A binder for this site had to cover aromatic and aliphatic side chains while accommodating the charged residues and exposed backbone groups that lay among them. The target was an Xre family protein from Faecalibacterium, the antitoxin component of a toxin-antitoxin system. All structures and binding outcomes described here were predicted computationally, and none was measured in an experiment.

Target sequence: MIDRERLNQRVQVSGYKRKYLARAMRMSDSSLRNKLEGKSEFKLSEAQRLSVLLGLSPEEQTRCFWYLK

Starting minibinder, 76 residues: MSEEEIIEAMVELVAALQSGNREEVRAAQRILMQSPEGKEGLANIIRNVLADGNEEDISLVESAPEVRPLIEEIKQ

At the start, binder helix 1 lay against target Q48, P58, E59, T62, R63, W66 and Y67, while helix 3 met target K43, L44, W66 and L68. Each step was made on, and compared with, the best design so far, termed the working design.

Step 1 introduced M10Q into binder helix 1. By the model's reckoning, the variant was a far weaker binder than the working design. Methionine had rested against target T62, W66 and Y67, whereas the glutamine variant could not be placed with confidence. Exchanging a greasy side chain for an amide may have cost packing in this sequence background, but no reliable structure was available to show it. The substitution was dropped.

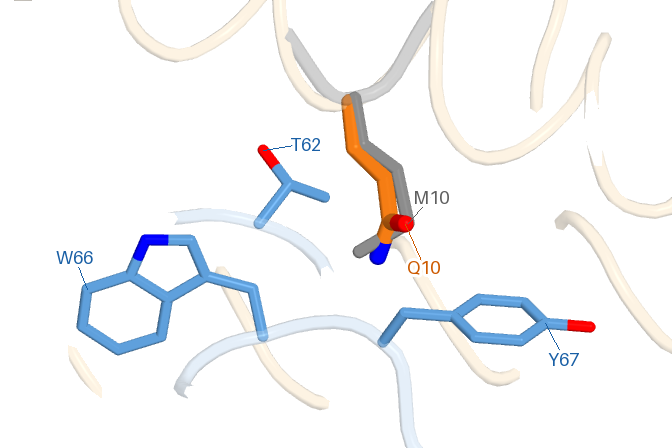
M10Q laid onto the earlier pose beside target T62, W66 and Y67, with the old side chain gray, the new one orange and target residues blue. Each close-up shows one of several predicted models, with close polar atoms joined by dashes; the text goes by what most predictions agree on, which may be fewer bonds.

Step 2 made I7Y in helix 1, and the prediction was a much worse binder. Isoleucine had fitted among target E59, T62, R63 and Y67. Tyrosine kept T62 and R63 and reached L68, hydrogen bonding to its backbone, but binder positions 3, 6 and 7 all lost Y67, and the salt bridge from binder E3 to target R63 broke. The larger ring probably disturbed more than its new bond repaid, and I7 was retained.

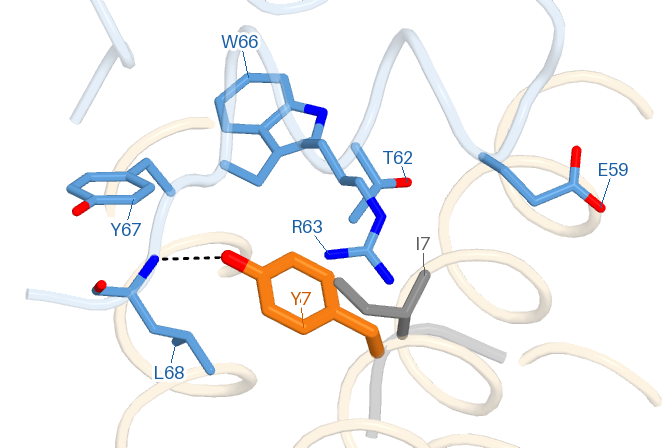
I7Y with target E59, T62, R63, W66, Y67 and L68.

Step 3 combined E8K and M10Q in helix 1 with E24K in helix 2, after which predicted binding improved. Binder Q10 lay against target T62 and W66, giving up Y67 but hydrogen bonding to the W66 backbone. Binder V11 gained target T62, and binder I7 lost target E59. Positions 8 and 24 made no persistent target contact before or after. Since M10Q alone had fared badly, one or both lysines evidently mattered, perhaps through overall charge or the binder's own conformation. All three substitutions were carried forward.

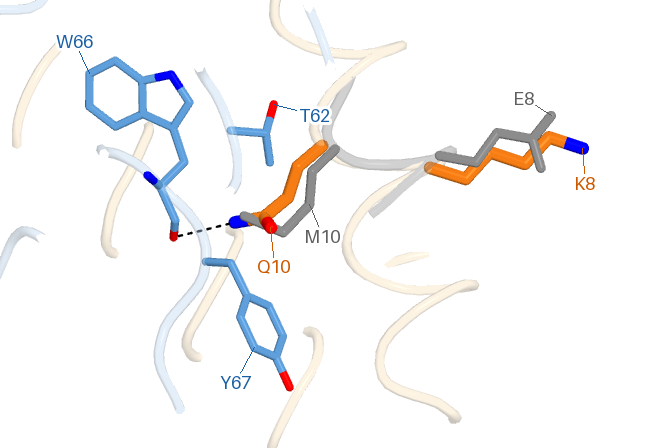
M10Q and E8K with target T62, W66 and Y67.

Step 4 brought together V11M and Q18H in helix 1 and N44M in helix 3. In this variant, the modelled interaction was greatly weakened. Binder M11 added target E59, and binder H18 hydrogen bonded to target Q48. Binder M44 touched target M1, W66 and L68 but could not replace asparagine's hydrogen bonds to the F65 and W66 backbone. That loss was a plausible cause, although no substitution was isolated. None was kept.

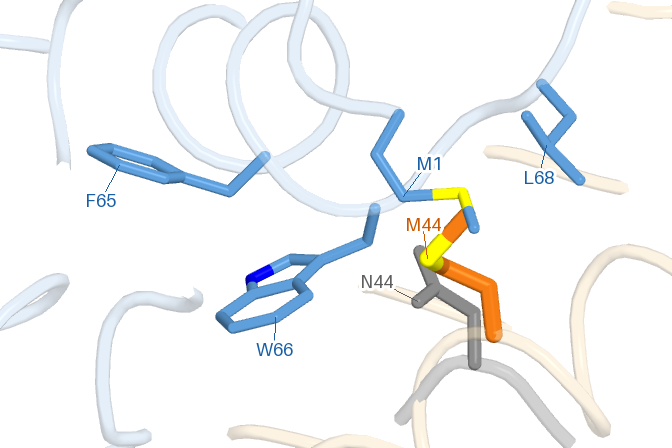
N44M with target M1, F65, W66 and L68.

Carrying Q10F, the binder of step 5 was impaired in predicted binding. Phenylalanine covered target T62, W66 and Y67, as methionine once had, and some packing appeared elsewhere. However, binder positions 10 and 44 both lost their hydrogen bonds to the target W66 backbone. The extra nonpolar contact apparently did not compensate for them, so Q10 stayed.

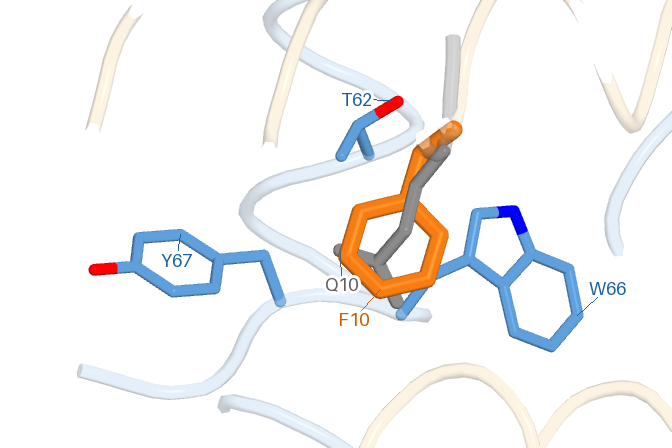
Q10F with target T62, W66 and Y67.

Step 6 joined E3I in helix 1 with N44Y and D52M in helix 3. Their computed effect was to reduce binding sharply, leaving no dependable model of the complex. Binder E3 had paired with target R63, N44 had bonded to the target backbone at F65 and W66, and D52 had bonded to target S45. Each gave way to a more hydrophobic residue, but their separate costs could not be assigned. The set was discarded.

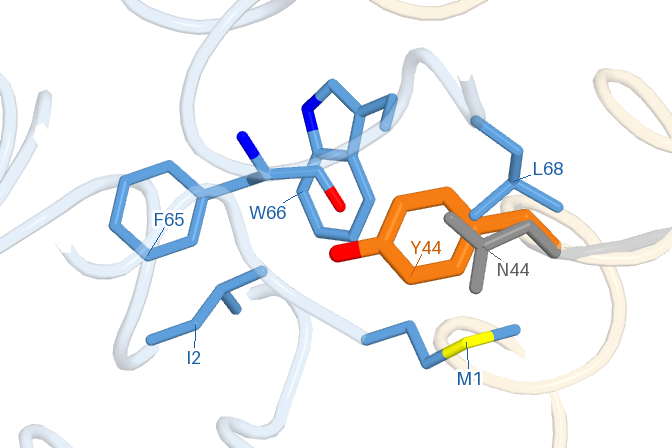
N44Y laid onto the earlier pose, with target M1, I2, F65, W66 and L68.

Step 7 made N48D in helix 3, which the model judged a far weaker binder. Asparagine had leaned on target W66, and the variant had no well-defined binding position. Aspartate is nearly the same shape, but it is charged and its side chain cannot donate a hydrogen bond. Either property could have been costly beside the tryptophan and near target E41. The working design kept N48.

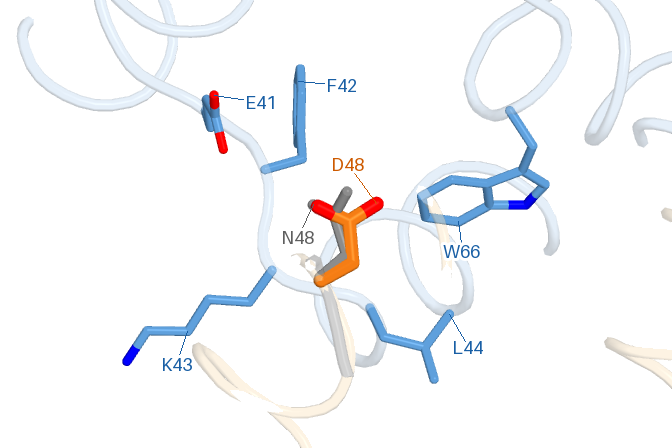
N48D laid onto the earlier pose, with target E41, F42, K43, L44 and W66.

Step 8, D52A in helix 3, gave a worse predicted binder. Aspartate had contacted target K43, L44 and S45, hydrogen bonding to both the backbone and the side chain of S45. Alanine reached only K43, and binder N44 lost its bond to the target F65 backbone. Changes beyond position 52 itself may therefore have contributed. Alanine was not adopted.

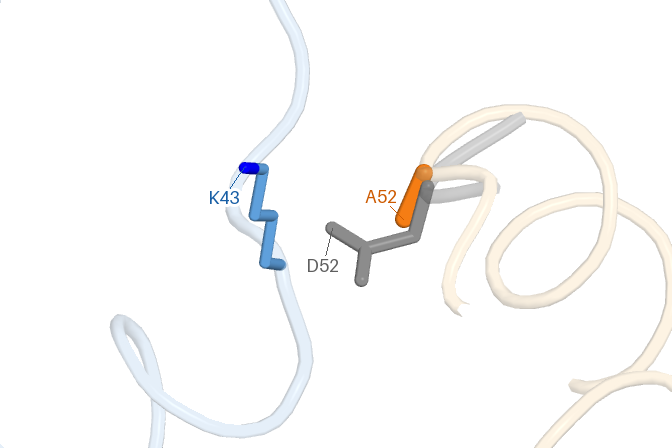
D52A with target K43, the old binder laid onto the new pose.

After D52G in step 9, predicted binding remained comparable. Glycine merely grazed target K43 and also lacked the S45 hydrogen bonds, so their loss alone could not account for the alanine result. Binder L17 now met target L44, which may have compensated, and N44 kept its bonds to the target backbone. The working design was left unchanged.

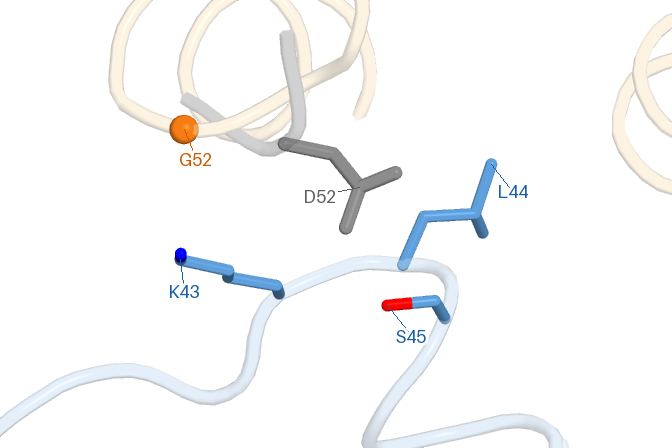
D52G with target K43, L44 and S45.

In the E3D variant of step 10, the computed interaction was weakened. Glutamate in helix 1 had formed a salt bridge with target R63 while resting on Y67. Aspartate stayed on Y67 and hydrogen bonded to it, but no longer paired with the arginine. With the charge conserved, the shorter reach was the likely cause, and E3 was retained.

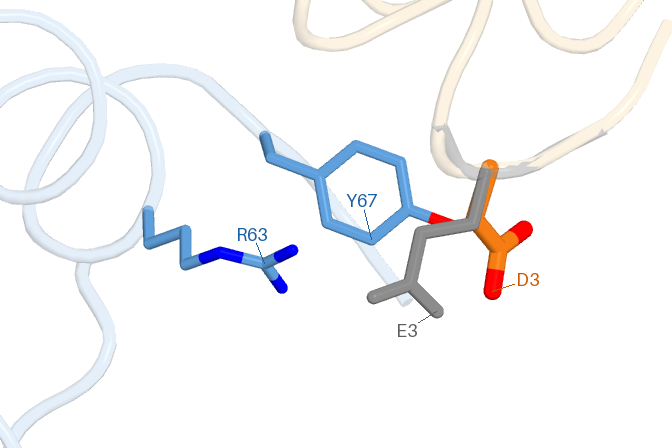
E3D with target R63 and Y67.

With D52N in step 11, the binder was improved in predicted binding. Asparagine remained against target K43, left L44 and S45, and hydrogen bonded to target E41. An amide can donate a bond to this carboxylate, which aspartate would repel and neither alanine nor glycine could engage. That seemed to outweigh the loss of the bond from binder N44 to the target F65 backbone. D52N entered the working design.

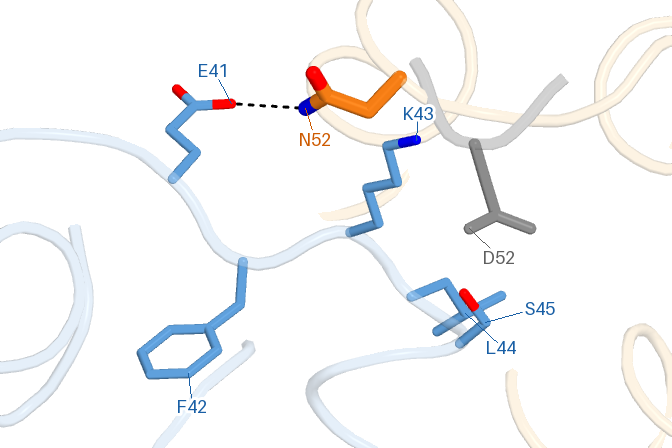
D52N with target E41, F42, K43, L44 and S45.

Step 12 introduced G41H into binder helix 3, and its modelled effect was to improve binding. Glycine had scarcely reached target W66 and L68. Histidine lay against Y67 and L68 and hydrogen bonded to the L68 backbone, apparently filling unused space beside the target's C-terminal loop. A salt bridge also formed between binder R47 and target E41. The substitution was carried forward.

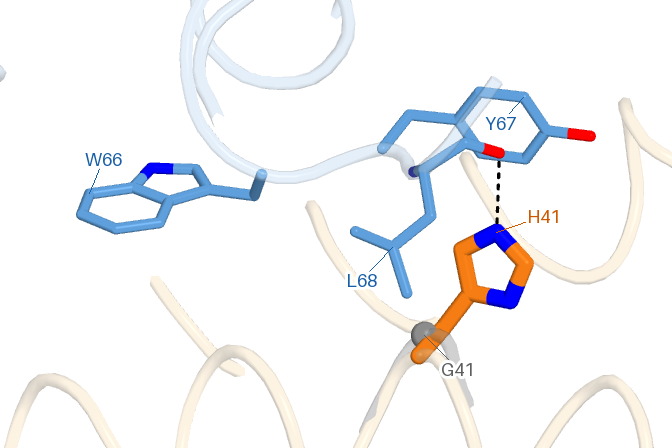
G41H with target W66, Y67 and L68.

In step 13, the N48S variant was, by the model's estimate, a far weaker binder. In the working design, N48 by then hydrogen bonded to the target F42 backbone as well as touching W66. Serine only brushed target E41, F42 and W66, and binder Q10 also lost its packing against W66. Together with N48D, this suggested that the position needed both the length and the neutral amide of asparagine, which was kept.

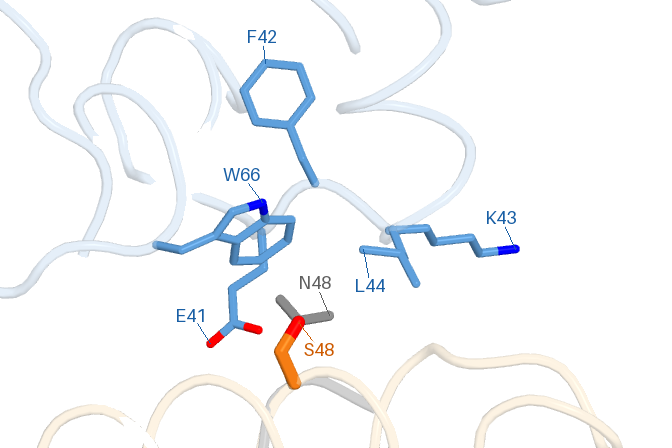
N48S with target E41, F42, K43, L44 and W66.

Step 14 made the reversion N52D, yielding a worse binder in the prediction. Aspartate still touched target K43, but target E41 lost both its hydrogen bond from position 52 and its salt bridge with binder R47. This was consistent with repulsion between the carboxylates and agreed with step 11. N52 remained in place.

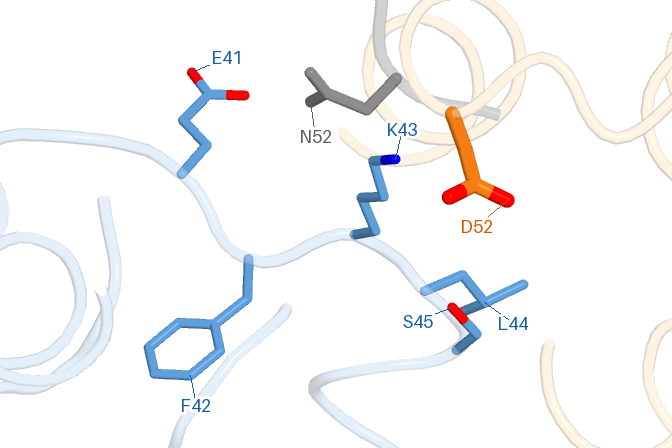
N52D with target E41, F42, K43, L44 and S45.

Following I31E in step 15, computed binding stayed about the same. This helix 2 position had no lasting contact with the target as either isoleucine or glutamate, which probably explained why so marked a chemical change mattered so little. The substitution was not carried forward.

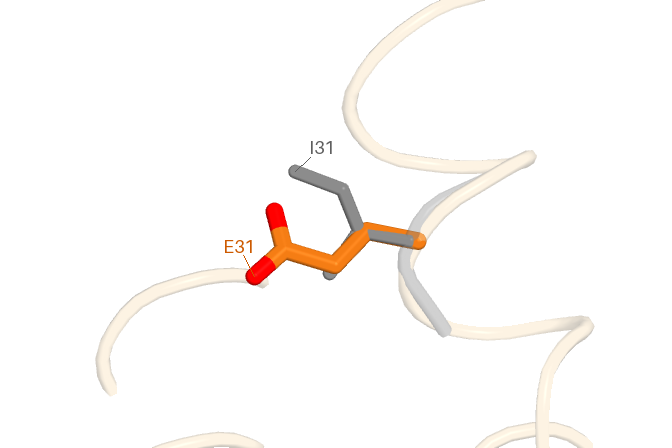
I31E, with no target residue close enough to be drawn.

In the D57N variant of step 16, the predicted interaction was preserved. From helix 4, both aspartate and asparagine only skimmed target L44, so the charge appeared to contribute little there. Binder L17 lost its contact with L44 without evident cost. The working design kept D57.

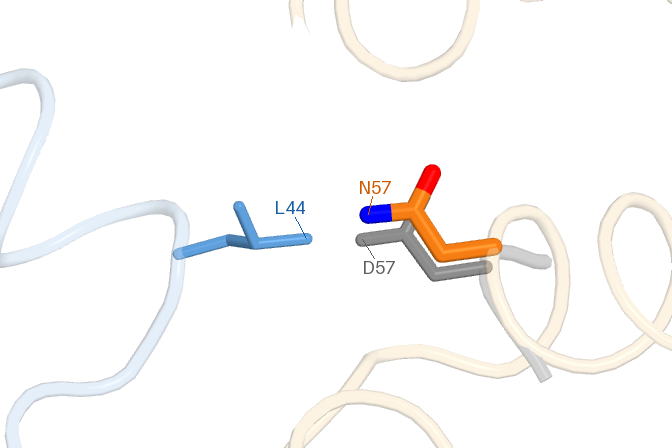
D57N with target L44.

The best design overall was that of step 12, which carried E8K, M10Q, E24K, G41H and D52N. It was predicted to bind far better than the starting design, and its interface was modelled with confidence.

Final sequence: MSEEEIIKAQVELVAALQSGNREKVRAAQRILMQSPEGKEHLANIIRNVLANGNEEDISLVESAPEVRPLIEEIKQ

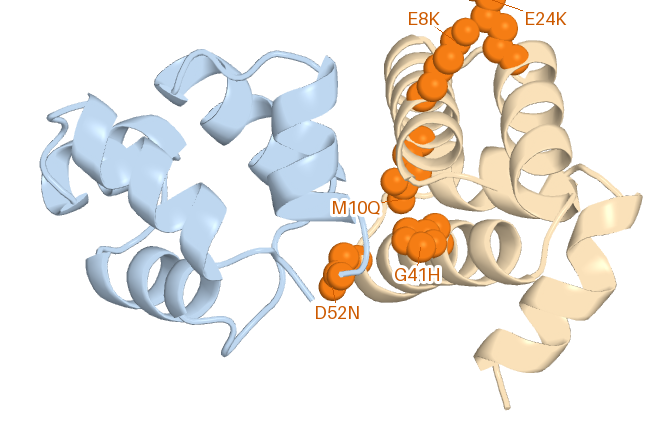
The whole final complex, with the target pale blue, the binder pale orange and side chains that differ from the start as orange spheres.

Taken together, the predictions favored a binder that surrounded target W66 and Y67 with nonpolar contacts while hydrogen bonding to the nearby backbone. Binder I6 and I7 covered Y67, V14 and I45 covered W66, and V11, L17 and Q18 extended the interface to target P58, L44 and Q48, respectively, although of these only I7 was varied alone. Helix 1 did best with an acid long enough to reach target R63 at position 3. It also did best with glutamine at position 10, but that residue was favored only in the company of the E8K and E24K pair.

On helix 3, the predictions favored histidine over glycine at position 41 and neutral amides at positions 44, 48 and 52, directed at the target's W66 backbone, F42 backbone and E41 side chain, with binder R47 also pairing with E41. The evidence for N44 was less direct, since it was changed only in combinations. They disfavored aromatic rings at positions 7 and 10, shortened side chains at 3 and 48, negative charge at 48 and 52, and the wholesale exchange of polar interface residues for hydrophobic ones.